The target is an SRPBCC family protein from Microbacterium.

Target sequence: MFTVTEVVVIARSRSDVFAYLTDAGRRPEWDETVISETLTSAAPVGVGSTIHSRMRVMGREVEFDWRVTEFVPPGRMAIVSTRGTFPTSLLFDLADHAAGTRVSATIDGEPSGMLRLVEPMIEDTIRSTLATGLGRVVRILEA

Starting minibinder: DRRDRDRDRDDRERRERDFDRMIERFREYFGDRGDDEELLEAFIEIFDRNENLEEIPAKLFTAVLESDTEEDLLEALRRVRR

In silico complex, binder last:
């Protein structure tokens, strides 16, 4: 099992940051692992909503289905996988900061069986892409 | 530039730590079988002999995803080692 947390501060309101980070259609703009992501339940998004993602991870196309387990605008969203390569969860936690909004993004993953052989590479890749992705969110929103 | 050299050294050290952790996982998964020496050697050689380090993660991930058995994995690792 691995846990990755990355943190940025964005010079924008929590509401603006939250709306961008939680818009599945905008995910490919900043997360290089996501080819496409769509809300598969009825709008608006909330607890119990479902999401489908087509992703490219370490050169391989994979698909994940997610369920929203927490949704507290403008500060918190959590999703867990219901189908995918291995059990995964993502948490966005947004707090006010003197310079704008502090974003904490956490990914938990639990590879099993033979996938454990490459868990260090998976963790390192996820940490790098999450850090890069949050850096892009900063640049996009502060533009 | 000192920052560029520091980044390169940090990247190498990170890859070496990742490699050591993967060997530990390998021994944990296969270590009691007694007939896994060829598989372990194939796994180690990917990191020792592959000059294209950027492609290794994708090839290993794919090899692991496609393998149901130790024999499948060994065959897949031999293709990566090429």
């Amino acid at each position: 099992m691995f846990t990755v947390t990355e943190v940025v501060v964005i010079a924008r309101s929590r509401s603006d940051v939250f709306a961008y980070l939680t818009d599945a259609g905008r995910r490919p703009e900043w997360d290089e692992t996501v080819i496409s992501e769509t809300l598969t339940s009825a709008a608006p998004v909330g607890v119990g909503s479902t999401i489908h993602s087509r992703m490219r991870v370490m050169g391989r196309e994979v698909e994940f289905d997610w369920r929203v387990t927490e949704f507290v605008p403008p500060g918190r969203m959590a999703i867990v996988s219901t189908r995918g390569t291995f059990p995964t969860s993502l948490l966005f936690d947004l707090a006010d900061h003197a310079a704008g909004t502090r974003v904490s993004a956490t990914i938990d993953g639990e590879p099993s069986g033979m996938l454990r052989l490459v868990e260090p590479m998976i963790e390192d890749t996820i940490r790098s892409t999450l850090a890069t992705g949050l850096g892009r969110v900063v640049r996009i929103l502060e533009a | 530039d000192r920052r560029d050299r520091d980044r390169d050294r940090d990247d190498r050290e990170r890859r070496e730590r990742d490699f050591d952790r993967m060997i530990e996982r390998f021994r944990e998964y296969f270590g009691d079988r007694g007939d896994d020496e060829e598989l372990l050697e194939a796994f180690i050689e990917i990191f020792d002999r592959n000059e294209n380090l950027e492609e290794i993660p994708a090839k290993l991930f794919t090899a692991v995803l496609e393998s149901d058995t130790e024999e499948d994995l060994l065959e897949a690792l031999r293709r990566v080692r090429r």

Every structure and outcome described here is computed, not measured.

The first candidate makes the binder changes E28D and E66F, and scores level with the starting design. On helix 1, the shorter D28 loses a salt bridge to the target's R116. On helix 3, F66 rests against target R60 instead of pairing with its charge, and binder L65 loses contact with that arginine. Neither change is kept.

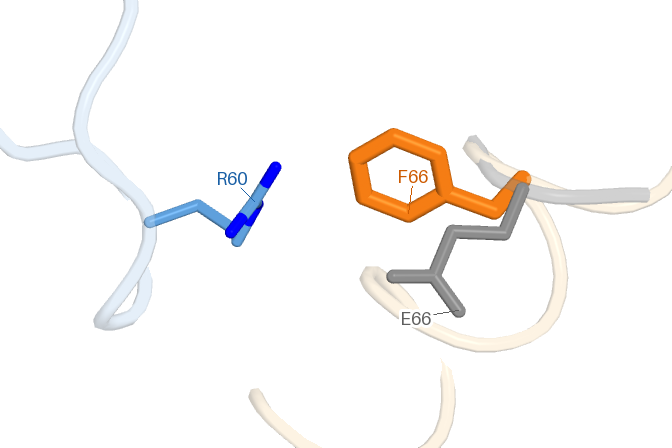
E66F beside target R60, with the old side chain in gray, the new one in orange and the target in blue. Here and below, any dashes link polar atoms that lie close in one sampled model; some don't hold up in repeat predictions, and the text doesn't count them.

T62N, on helix 3, makes no appreciable difference. Threonine only grazes the target's R60, whereas asparagine lies against it and forms a hydrogen bond. A new hydrogen bond need not be a net gain, since polar groups give up water to make one. The starting design stays.

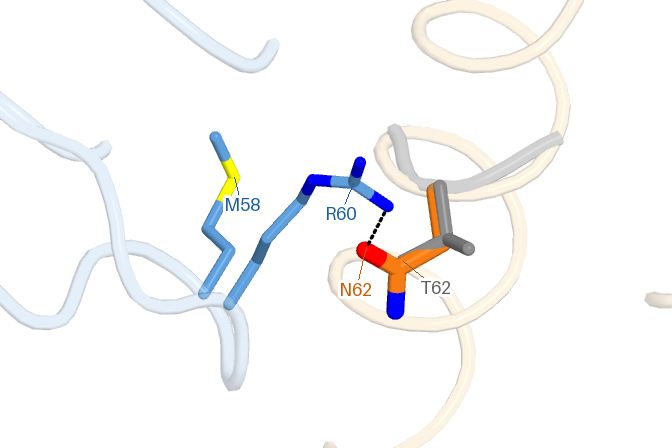
T62N with target M58 and R60.

Together, F43W and L65Q are expected to hurt. F43, on helix 2, only brushes target L117, while L65 sits against target R60 and L115. The candidate cannot be placed reliably on the target. A polar glutamine may suit the leucine's site poorly, but the bulky tryptophan could also be responsible.

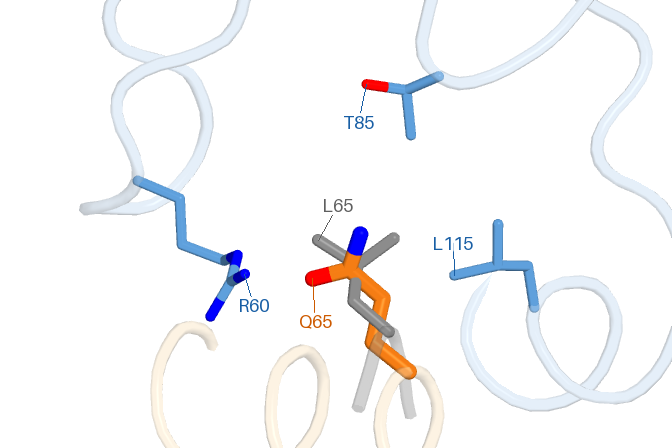
L65Q with target R60, T85 and L115.

With Y29G, the design scores about the same. Glycine gives up the ring's contacts with target G113 and M114, and binder L65 loses touch with target L115. These contacts appear dispensable in the starting design, which remains the best so far.

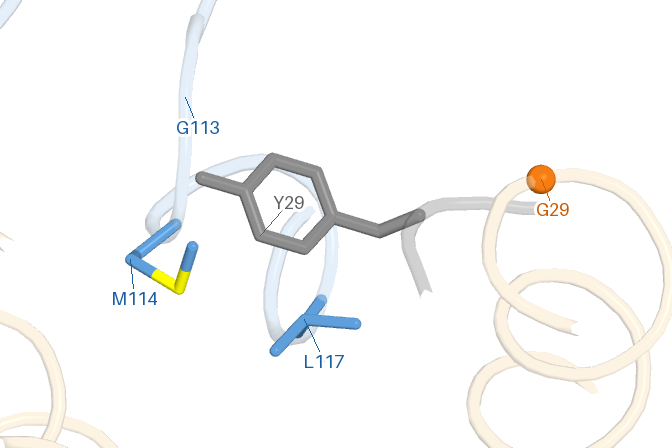
Y29G with target G113, M114 and L117.

A candidate carrying L60W and E66Y scores below the starting design. L60 lies against target M121 and E66 pairs with target R60, but the positions of their replacements are uncertain. An aromatic residue at 66 is tolerated in the first candidate, so crowding by tryptophan is a plausible, though unisolated, cause.

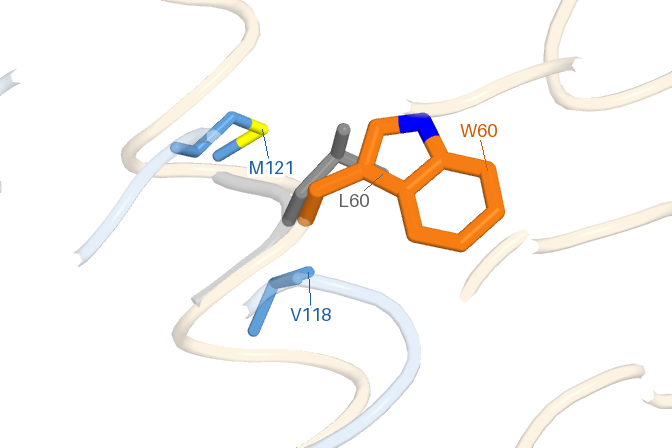
L60W with target V118 and M121.

V64F alone is expected to hurt. The valine nestles among the target's M114, L115 and V118, and with phenylalanine no dependable arrangement of the complex emerges. Both side chains are hydrophobic, so the likely problem is too little room for a ring.

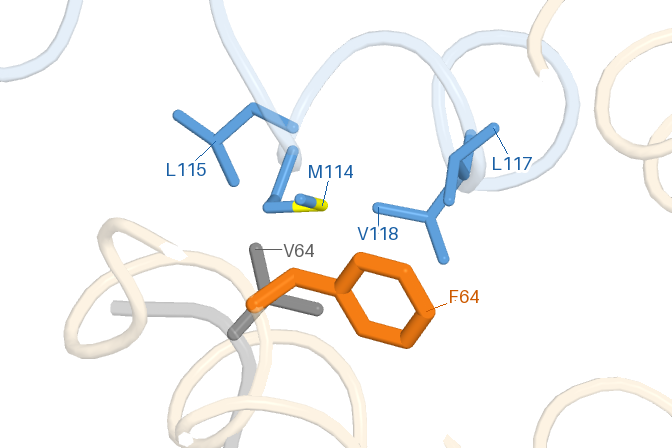
V64F with target M114, L115, L117 and V118.

Pairing F43Y with A58Q leaves the prediction essentially unchanged. Y43 makes no lasting target contact. Q58 reaches target M58, which alanine scarcely meets, and binder F61 adds a contact with target M121. The extra contacts bring no evident benefit, and the pair is dropped.

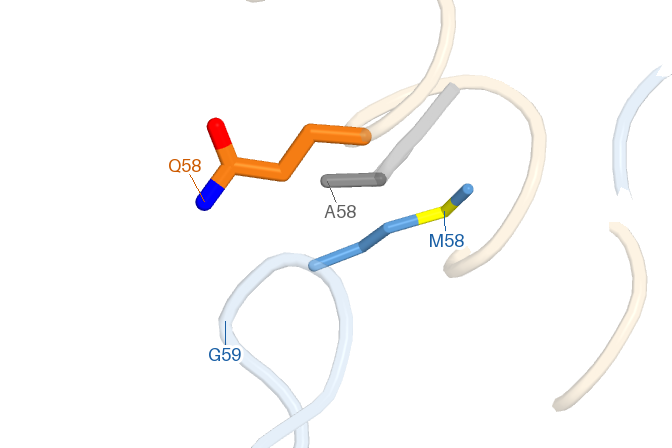
A58Q with target M58 and G59.

The combination of R21M and F61M scores below the starting design. R21 rests on target P120 and forms a salt bridge with target E123, while F61 fits among the target's M58, R60, L115 and I122. The new contacts cannot be trusted, and the loss of either the charge or the ring could matter.

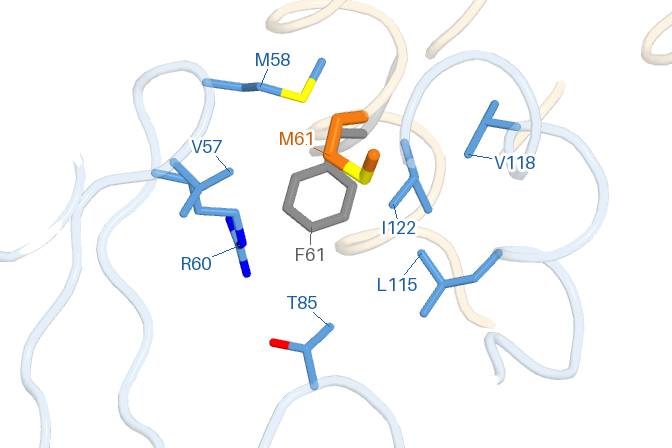
F61M among target residues including M58, R60, L115 and I122.

R21K with L60I scores on a par with the starting design and is not kept. Lysine stays against target P120 but loses the salt bridge to target E123, and isoleucine only skims target V118 and M121. That salt bridge seems inessential, which points tentatively to F61M in the previous candidate.

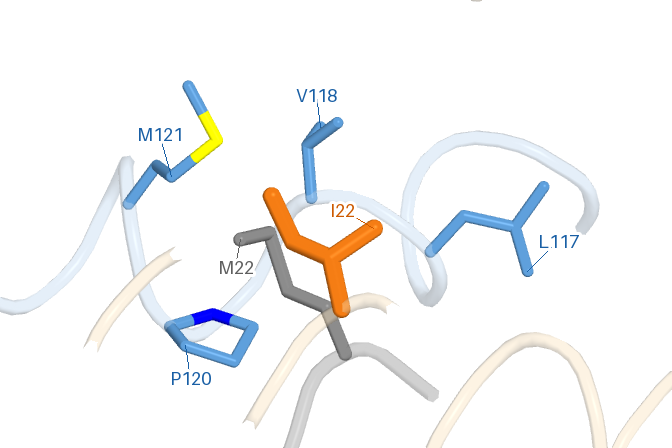
R21K with target P120 and E123.

Changes M22I and D36G are together expected to be neutral. I22 keeps methionine's contact with target M121 but not the one with target P120. Position 36 lies in a binder loop and has no persistent contact in either form. The starting design stands.

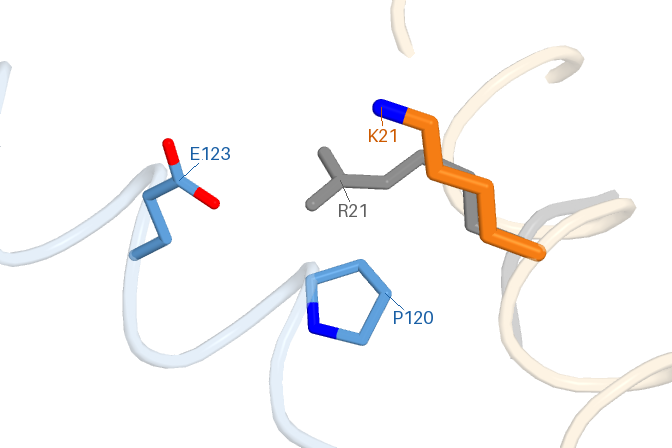
M22I with target L117, V118, P120 and M121.

On helix 1, R14L and D18F also leave the design about where it was. L14 loses a faint contact with target D124. F18 removes a negative charge near that same aspartate and settles against target M121. This looks chemically favorable, and the contacts do not explain the lack of gain.

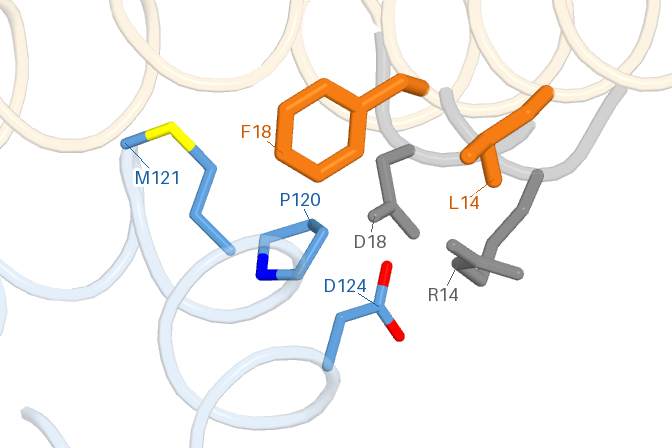
D18F and R14L with target P120, M121 and D124.

M22L combined with F61V is expected to hurt. The original residues touch the target's P120 and M121 and its patch around M58 and I122, respectively, while the candidate has no reliable placement. Since position 22 tolerates isoleucine, suspicion again falls on removing the ring at 61, though neither change is tested alone.

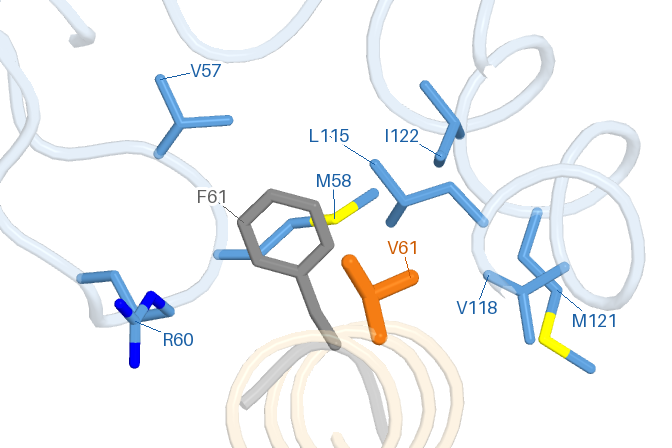
F61V among target residues including M58, R60, L115 and I122.

M22F by itself scores level with the starting design and is set aside. The ring meets target L117 in place of P120 and M121. Binder R25 and F47 gain contacts with target L117 and M121, respectively, while binder L65 loses target L115. Position 22 seems to accept varied hydrophobic shapes.

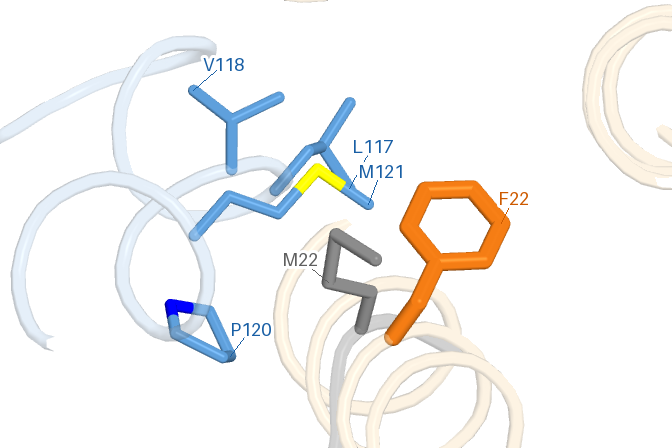
M22F with target L117, V118, P120 and M121.

The single change F61Y scores above the starting design and gives the best design so far. Tyrosine preserves the ring's contacts with target M58, R60, L115 and I122, and binder E70 now reaches target M114. The hydroxyl may suit a hydrophobic site bordered by arginine, but no new hydrogen bond appears to account for the gain.

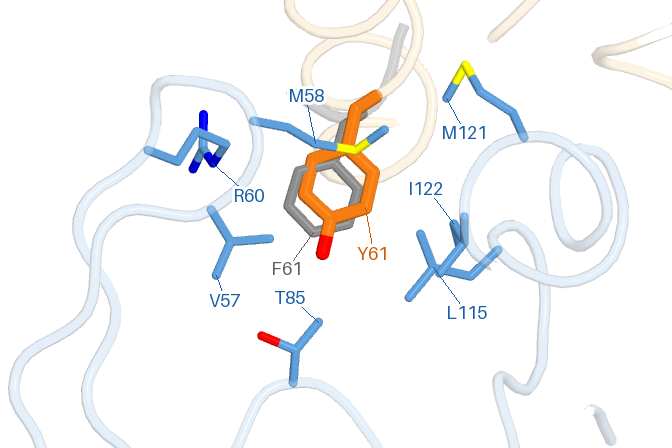
F61Y among target residues including M58, R60, L115 and I122.

Adding Y29L and T62N produces a candidate that scores far below the best design so far. In the F61Y design, Y29 lies against target M121, a different partner from before, and T62 grazes target R60. Neither replacement can be located with confidence. T62N and removal of the Y29 ring are each neutral in the starting design, so the combination or the new background may be responsible.

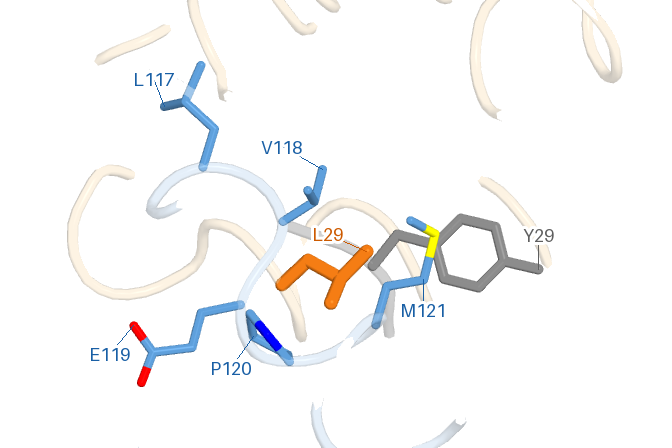
Y29L, overlaid on the earlier design's pose, with target L117 through M121.

E66D and L73F, added to the F61Y design, are expected to help, and both are carried forward. The shorter aspartate retains the salt bridge to target R60. On helix 4, F73 spans target M114 and L117, where leucine reaches only M114. Binder L60 and E70 lose contacts with target V118 and M114, respectively. Broader hydrophobic coverage may explain the gain, but the credit belongs to the pair.

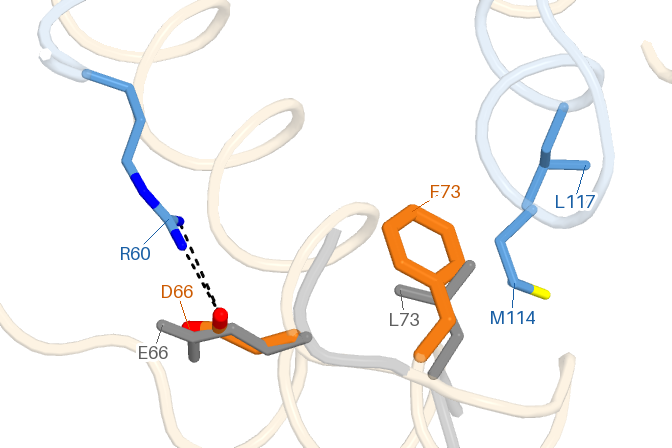
L73F and E66D with target R60, M114 and L117.

With E70D, the candidate scores far below the best design so far. Either acid makes only glancing contact with target M114, yet the binder shifts on the target. Binder Y29, F30 and L65 lose their respective contacts with target M121, V118 and L115. Binder R14 meets target D124, and binder D18 meets target P120 while nearing the like charge of D124. Lost packing and repulsion could explain the drop, although the local contacts do not explain the shift.

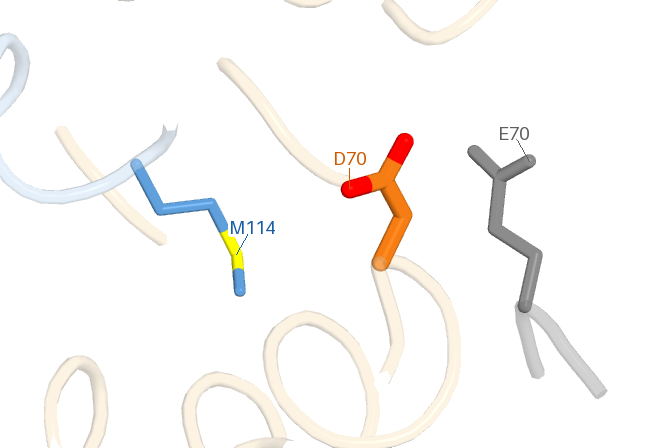
E70D beside target M114, with the old binder overlaid on the new pose.

Combining T62N with V64A scores above the best design so far, and both changes are kept. Where threonine hardly reaches the target, N62 hydrogen bonds to target R60 and the backbone of target M58. A64 keeps target M114 and L115 but lets go of V118. Binder Y61 gains target V57, and binder S67 meets target M114 as binder F73 leaves it. The smaller alanine may let helix 3 settle where asparagine can make both bonds, but neither change is isolated in this background.

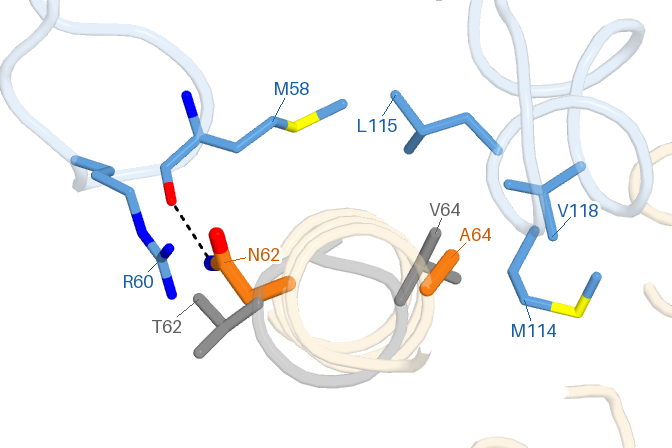
V64A and T62N with target M58, R60, M114, L115 and V118.

The best design overall carries F61Y, T62N, V64A, E66D and L73F. It scores far above the starting design, and its interface is predicted with confidence.

Final sequence: DRRDRDRDRDDRERRERDFDRMIERFREYFGDRGDDEELLEAFIEIFDRNENLEEIPAKLYNAALDSDTEEDFLEALRRVRR

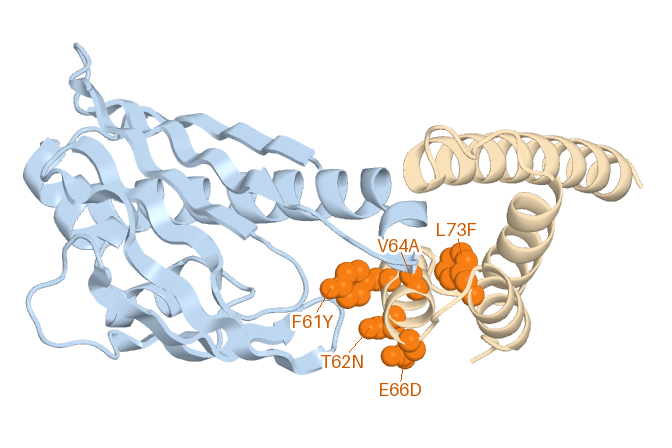
The whole final complex, with the target in pale blue, the binder in pale orange and the side chains that differ from the start as orange spheres.

The predictions favor a binder that covers the target's hydrophobic helical surface, formed by M114, L115, L117, V118, M121 and I122, while offering polar partners to nearby R60. Binder helix 3 carries most of this interface. Position 61 does best with an aromatic ring, tyrosine above phenylalanine, linking target V57 and M58 with L115 and I122. Beside it, the favored set is a hydrogen-bonding asparagine at 62 paired with a small residue at 64, leucine at 65, and an acid at 66 facing target R60. Around these, binder Y29, P57 and L60 cover target M121, and binder F30 and F73 cover target L117.

The predictions argue against a bulky ring at binder position 64 and against shortening E70 to aspartate. Less certainly, because the changes come in pairs, they disfavor losing the ring at 61, tryptophan at 43 or 60, glutamine at 65, and leucine at 29 once Y61 is present. The changes tried along helix 1 bring no predicted gain, and a change that is neutral in one design deserves a fresh test once its neighbors change.